Client: The target is a fungal N-terminal domain-containing protein from Sordariales.

Target sequence: MADPLSVGASLLAFIGLADRIIRLSKYCIDGLKDAPSDFRMIHGEVSSLRTIVDDLTGIDQLSLFAKGGPLEACYRCLSNLEGLLPTDASQGQGQGHRRRLTIAELAWPLKQNKARKLLAELSQHKATLLLMMSGDIM

Starting minibinder: NPRERKRRKLMRIYEQLASQYQDLLEMAKEVRAAAKDDDDDDDDDDDNEEIIAVLEDMLRNNMRQLDDLEAQIDALEQ

Predicted complex (target, then binder):
Amino acid sequence: MADPLSVGASLLAFIGLADRIIRLSKYCIDGLKDAPSDFRMIHGEVSSLRTIVDDLTGIDQLSLFAKGGPLEACYRCLSNLEGLLPTDASQGQGQGHRRRLTIAELAWPLKQNKARKLLAELSQHKATLLLMMSGDIM
Amino acid sequence: NPRERKRRKLMRIYEQLASQYQDLLEMAKEVRAAAKDDDDDDDDDDDNEEIIAVLEDMLRNNMRQLDDLEAQIDALEQ
């Protein structure tokens, strides 16, 4: 029985996805001369979220994984964000990673509006997650 | 000691959000400086307006969470 985010294993998948996005966004920030601000915004927001969710692993509060809750919403936003980032940049194999950075830079104007909408959604869901963590523990 | 454990977790989250708040402020200053470089703040309706709106939303969310965390940390210290 494999639910997307309803069980403890889903928390590890969440953190893995966040880590990939952090690595991909940092790759673009470091590799592009004038990287769009969007990558720094993504990197910072996902890093913040990763830190918050890492505390959930330590608490072991399975009730926060409720279906339709903010954790599931964050995961969905992260999955969509990952789809916008350059996937080949993650491995750095001597196979023209500079070319892939150039392609990602050229494609970004087509993706940036969707990325910005996802960032705004993610920020809102992160705020809801923090409220639930704070309120439910009271 | 569950109160101390919760307090330390909230402090860790607070510190991360405070750091992010400063980063967002710097990005907003950079974007606004670029827009002001020519005219005043009202010069165009391009991606700069959209980036600023997203940054302001993120700053607003972040500040609200910092305020909420401060209140909860204070309550745990009573």

Consultant: Every structure and effect on binding here is a computed prediction, presumably a reasonable guess, but not a measurement.

Client: Does D47H/M58S weaken or strengthen the binder's grip on the target?

Consultant: It weakens the predicted grip, so the starting design remains the parent. Binder Met58 rests against target Glu45, while binder Asp47 only grazes target Gln112 and Arg116. Serine may be too short to replace methionine's packing, but the mutant has no reliable pose, and neither swap is isolated.

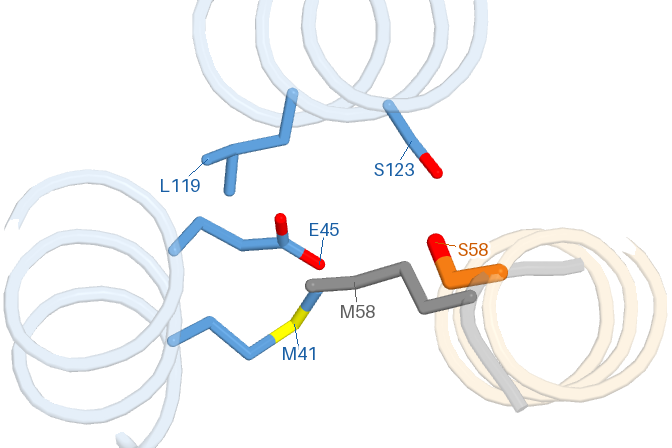
M58S, with the old side chain gray, the new one orange, and target Met41, Glu45, Leu119 and Ser123 blue. Throughout, dashed lines are the polar contacts of just the one model drawn; only those that persist from model to model count as bonds in the text.

Client: Explain what Q20E does to binding.

Consultant: It is predicted to impair binding and is dropped. Binder Gln20 hydrogen-bonds to target Glu45, Ser48 and Lys126. Its amide both donates and accepts hydrogen bonds, whereas charged glutamate only accepts them and could repel Glu45. That is an inference, since the mutant's placement is uncertain.

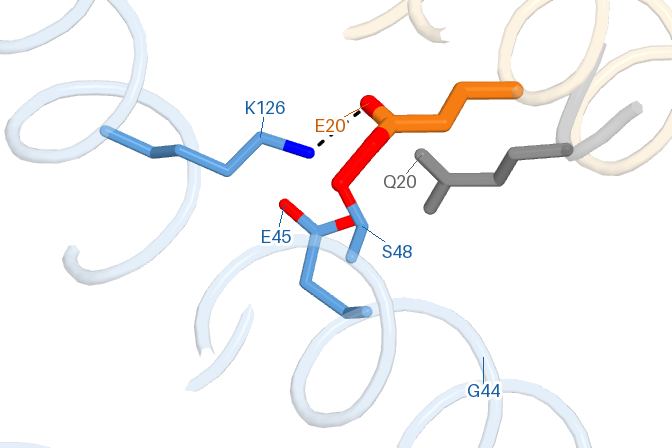
Q20E beside target Gly44, Glu45, Ser48 and Lys126.

Client: What is your verdict on K6E/Q20E: a help, a hindrance, or neither?

Consultant: A large predicted hindrance, so the parent stays. Binder Lys6 only brushes target Ser134 and Ile137, and the mutant cannot be placed confidently. The pair fares worse than Q20E alone, suggesting that K6E adds harm, though those faint contacts don't explain why.

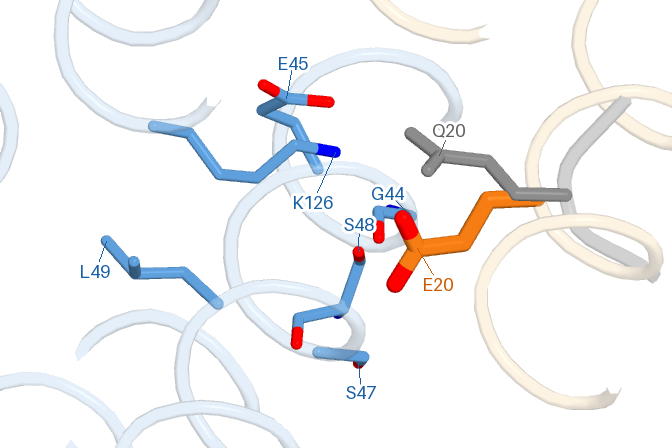
Q20E, laid onto the parent's pose, near target Glu45, Ser48 and Lys126.

Client: Does K6W loosen or tighten the grip?

Consultant: Neither, the modelled grip is essentially unchanged, and the swap is not kept. The bulky tryptophan reaches target Ile59 and Ile137, but binder Ile13 loses its packing against target Leu130. The hydrophobic gain and loss may cancel.

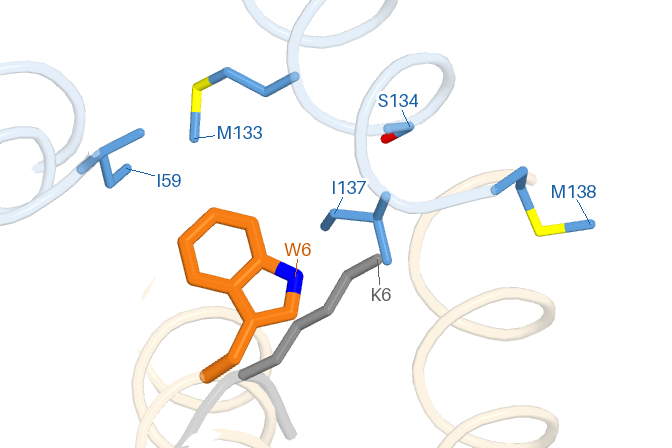
K6W near target Ile59, Ser134 and Ile137.

Client: What does V54F/L69V do to binding?

Consultant: It enhances predicted binding, and this mutant becomes the parent. Binder Phe54 keeps valine's contacts with target Met41 and Arg116, and its larger side chain also reaches Leu119. Binder Val69 settles against target Leu130, where leucine had no steady contact. Better hydrophobic coverage is a plausible reason, though neither swap can take sole credit.

Elsewhere, binder Gln65 and Gln72 gain hydrogen bonds to the target backbone at Ser123 and Leu130, respectively. In exchange, binder Glu50 loses its salt bridge with target Arg116, and binder Ile13 and Met58 come away from target Leu130 and Glu45.

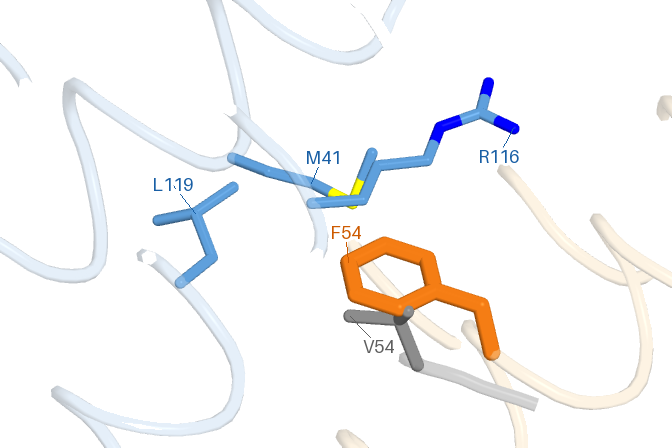
V54F beside target Met41, Arg116 and Leu119.

Client: Is K9E/N61Q a help, a hindrance, or neither?

Consultant: A severe hindrance in the prediction, and it is discarded. Binder Lys9 lies against target Asp55 and hydrogen-bonds to its backbone, while binder Asn61 bonds to target Ser123. Glutamate could repel Asp55, and the longer glutamine could misplace its amide. With no dependable pose, either or both may be responsible.

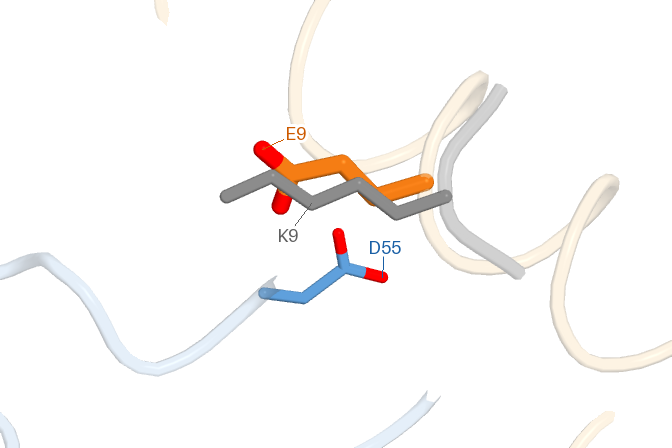
K9E beside target Asp55.

Client: Does D68T weaken or strengthen the grip?

Consultant: It strengthens the computed grip and joins the parent. Binder Asp68 leans on target Leu131, and threonine touches both Leu130 and Leu131. An uncharged side chain with a methyl group probably suits these leucines better than a carboxylate does. Binder Met58 and Asn61 also gain packing against target Leu119 and Ser123, respectively.

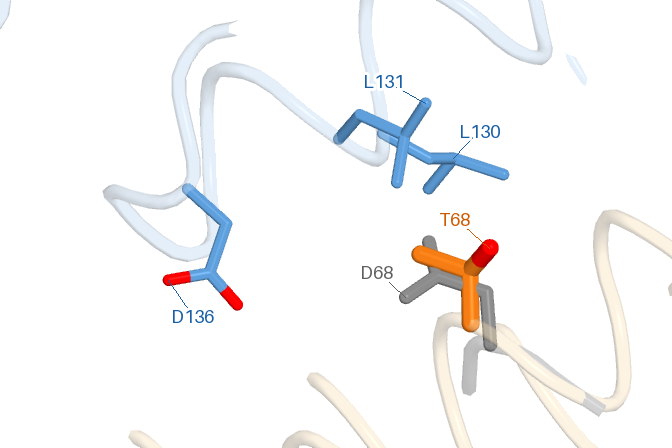
D68T near target Leu130, Leu131 and Asp136.

Client: Explain how Q65K affects binding.

Consultant: It is expected to impair binding greatly, so glutamine stays. Binder Gln65 hydrogen-bonds to target Ser123, including its backbone, and to Lys126, while nestling against Lys126, Ala127 and Leu130. Lysine's charged tip cannot accept hydrogen bonds and may repel target Lys126, though the mutant gives no trustworthy pose to confirm this.

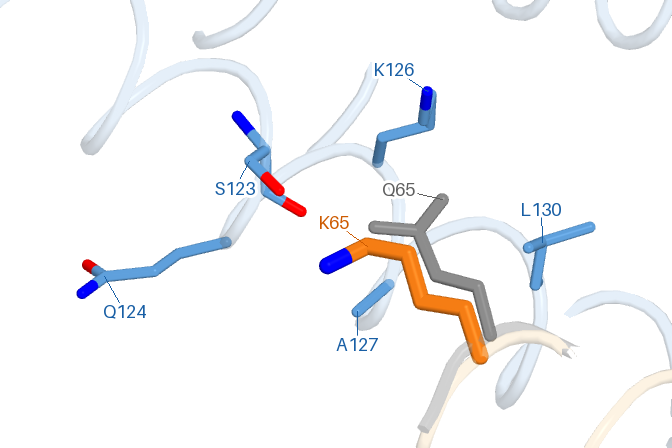
Q65K, laid onto the parent's pose, near target Ser123, Lys126, Ala127 and Leu130.

Client: Your verdict on Q16A?

Consultant: A predicted help, and it is carried forward. Binder Gln16 touches target Ser48 and hydrogen-bonds to Thr51. Alanine gives up that bond but packs against both, so a small, helix-favoring residue may fit better here. Binder Asp23 also gains a salt bridge with target Arg40, while binder Leu24, Met58 and Asn61 lose packing against target Met41, Leu119 and Ser123, respectively.

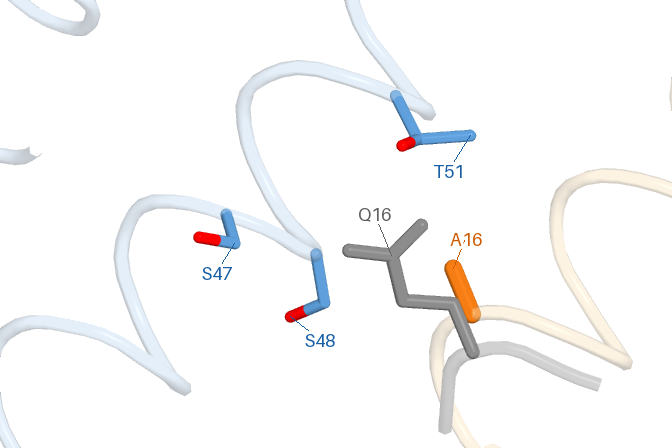
Q16A beside target Ser47, Ser48 and Thr51.

Client: Is the grip weaker or stronger with M11Q/D23E?

Consultant: Neither, the predicted grip is about the same, and the parent stands. Binder position 11 has no lasting target contact with either residue. Binder Glu23 only skims target Arg40, where aspartate forms a salt bridge, which suggests that the bridge contributes little.

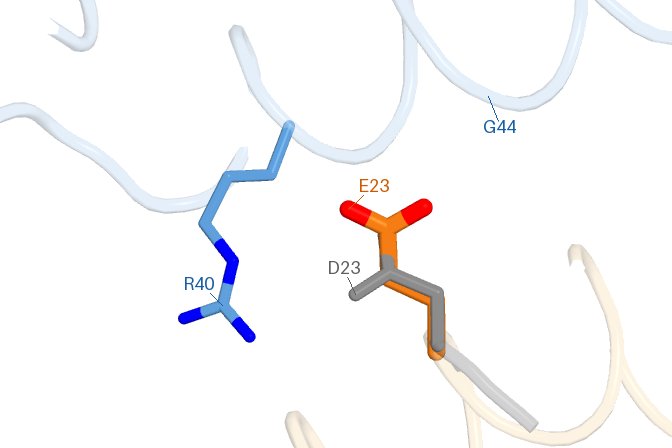
D23E near target Arg40 and Gly44.

Client: What does E26K do to binding?

Consultant: It leaves modelled binding essentially unchanged and is not adopted. Both glutamate and lysine at binder position 26 hardly reach target Arg40, probably too little contact for the charge reversal to matter.

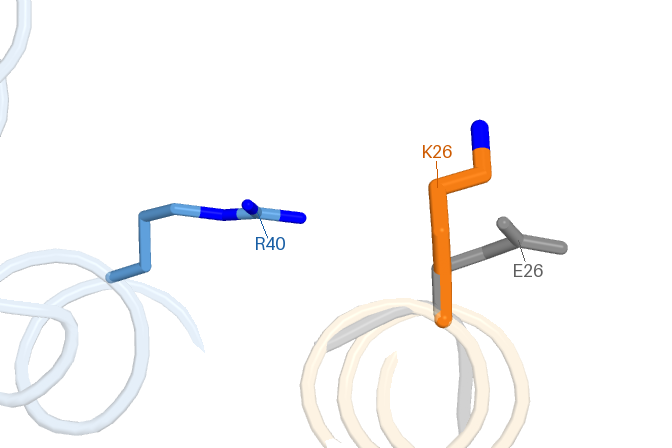
E26K near target Arg40.

Client: Would you call Q72M a help or a hindrance?

Consultant: Neither, really, by prediction, so the parent is unchanged. Binder Gln72 bonds to the backbone of target Leu130 and touches Ser134. Methionine trades that bond for wider packing across target Met133, Ser134 and Ile137, apparently an even exchange. Binder Leu10, Met58 and Gln65 also gain packing, without evident benefit.

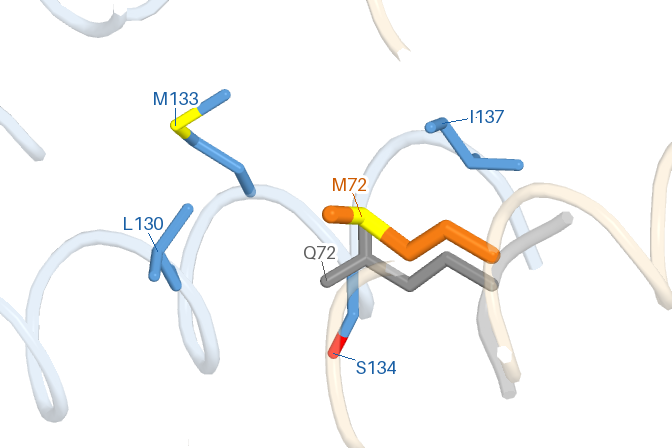
Q72M beside target Leu130, Met133, Ser134 and Ile137.

Client: Does D23E/E50D weaken or strengthen the grip?

Consultant: Neither, the computed grip hardly moves, and both swaps are left behind. Binder Glu23 again gives up the salt bridge with target Arg40. Binder Glu50 already has only a glancing contact with target Arg116, as does the shorter aspartate, so there seems little to lose.

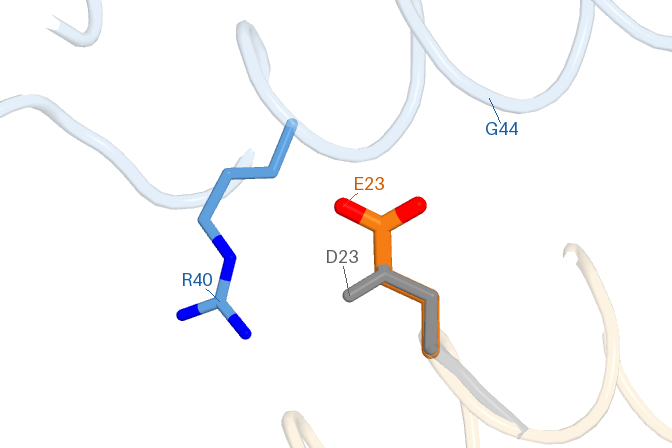
D23E with target Arg40 and Gly44.

Client: Explain what R5K/A75I does to binding.

Consultant: It leaves predicted binding about where it is, and the parent stays. Neither binder position engages the target steadily before or after, so isoleucine's extra hydrophobic surface seems to go unused. Binder Ile13 picks up a contact with target Asp55, to no clear effect.

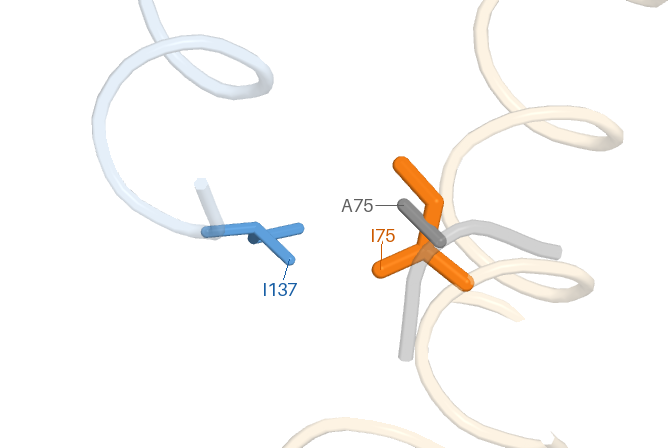
A75I with target Ile137.

Client: And your verdict on M27F/Q65N?

Consultant: A major predicted hindrance, and it is rejected. Binder Met27 lies against target Arg40 and Met41, whereas phenylalanine meets Ser37 and Met41. Binder Asn65 still touches target Ala127 and Leu130 but lacks glutamine's hydrogen bonds to Ser123 and Lys126, presumably because it is one carbon shorter. That fits Q65K, although M27F may share the blame.

Binder Ile13 and Leu24 gain packing, but binder Asp23 loses its bridge to target Arg40, and binder Thr68 leaves target Leu131.

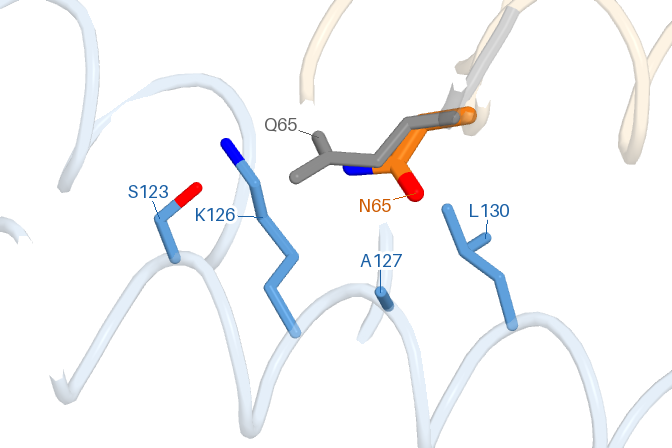
Q65N beside target Ser123, Lys126, Ala127 and Leu130.

Client: Does Q72T loosen or tighten the grip?

Consultant: Neither, the expected grip is much the same, and the swap is not retained. Threonine hydrogen-bonds to target Ser134 instead of the Leu130 backbone and still packs against Ser134, while binder Met58 regains target Leu119. Together with Q72M, this suggests a tolerant position.

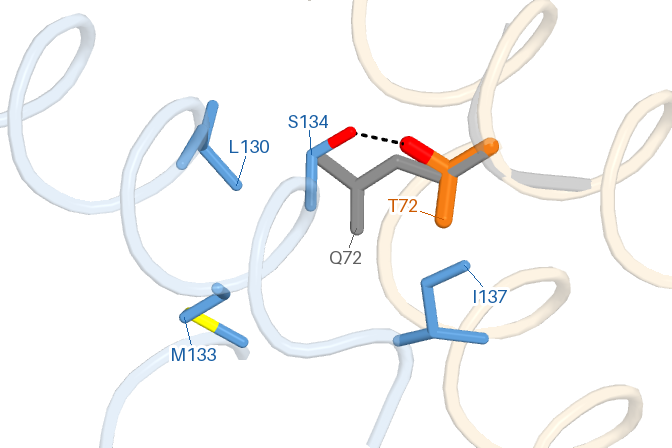
Q72T beside target Leu130, Met133, Ser134 and Ile137.

Client: Which design comes out best overall?

Consultant: The one carrying Q16A/V54F/D68T/L69V. It is predicted to bind far better than the start, with a confidently modelled interface.

Final sequence: NPRERKRRKLMRIYEALASQYQDLLEMAKEVRAAAKDDDDDDDDDDDNEEIIAFLEDMLRNNMRQLDTVEAQIDALEQ

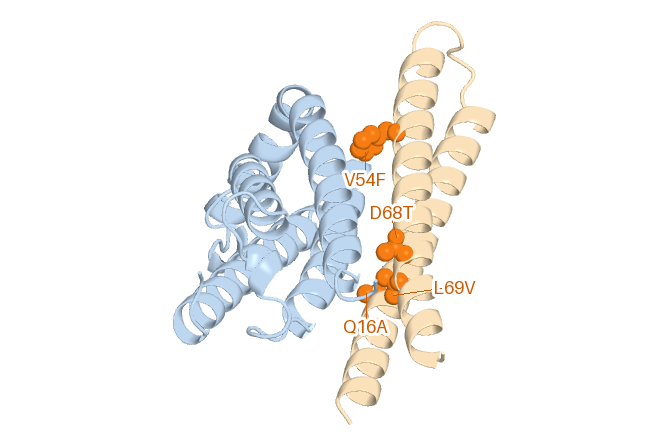
The final complex, with the target pale blue, the binder pale orange, and side chains that differ from the start as orange spheres.

Client: What does this target want from a binder?

Consultant: The predictions favor glutamine at binder positions 20 and 65, which between them hydrogen-bond to target Glu45, Ser48, Ser123 and Lys126. Around that polar center they favor close, uncharged packing: a small binder Ala16 against target Ser48 and Thr51, binder Thr68 against target Leu130 and Leu131, and, judged only as a pair, binder Phe54 and Val69 reaching target Leu119 and Leu130.

The favored design also keeps its positive Lys9 and Arg12 beside target Asp55, its negative Glu30 beside target Arg40, and its hydrophobic Met27 and Leu55 on target Met41, though none is tested alone. Binder positions 23, 26, 50 and 72 tolerate the swaps tried, without gain.

The predictions argue against glutamate at binder position 20 and lysine at 65, each near a like charge on the target. From paired swaps, and so less certainly, they also discourage glutamate at 6 or 9 and shorter side chains at 58 or 65.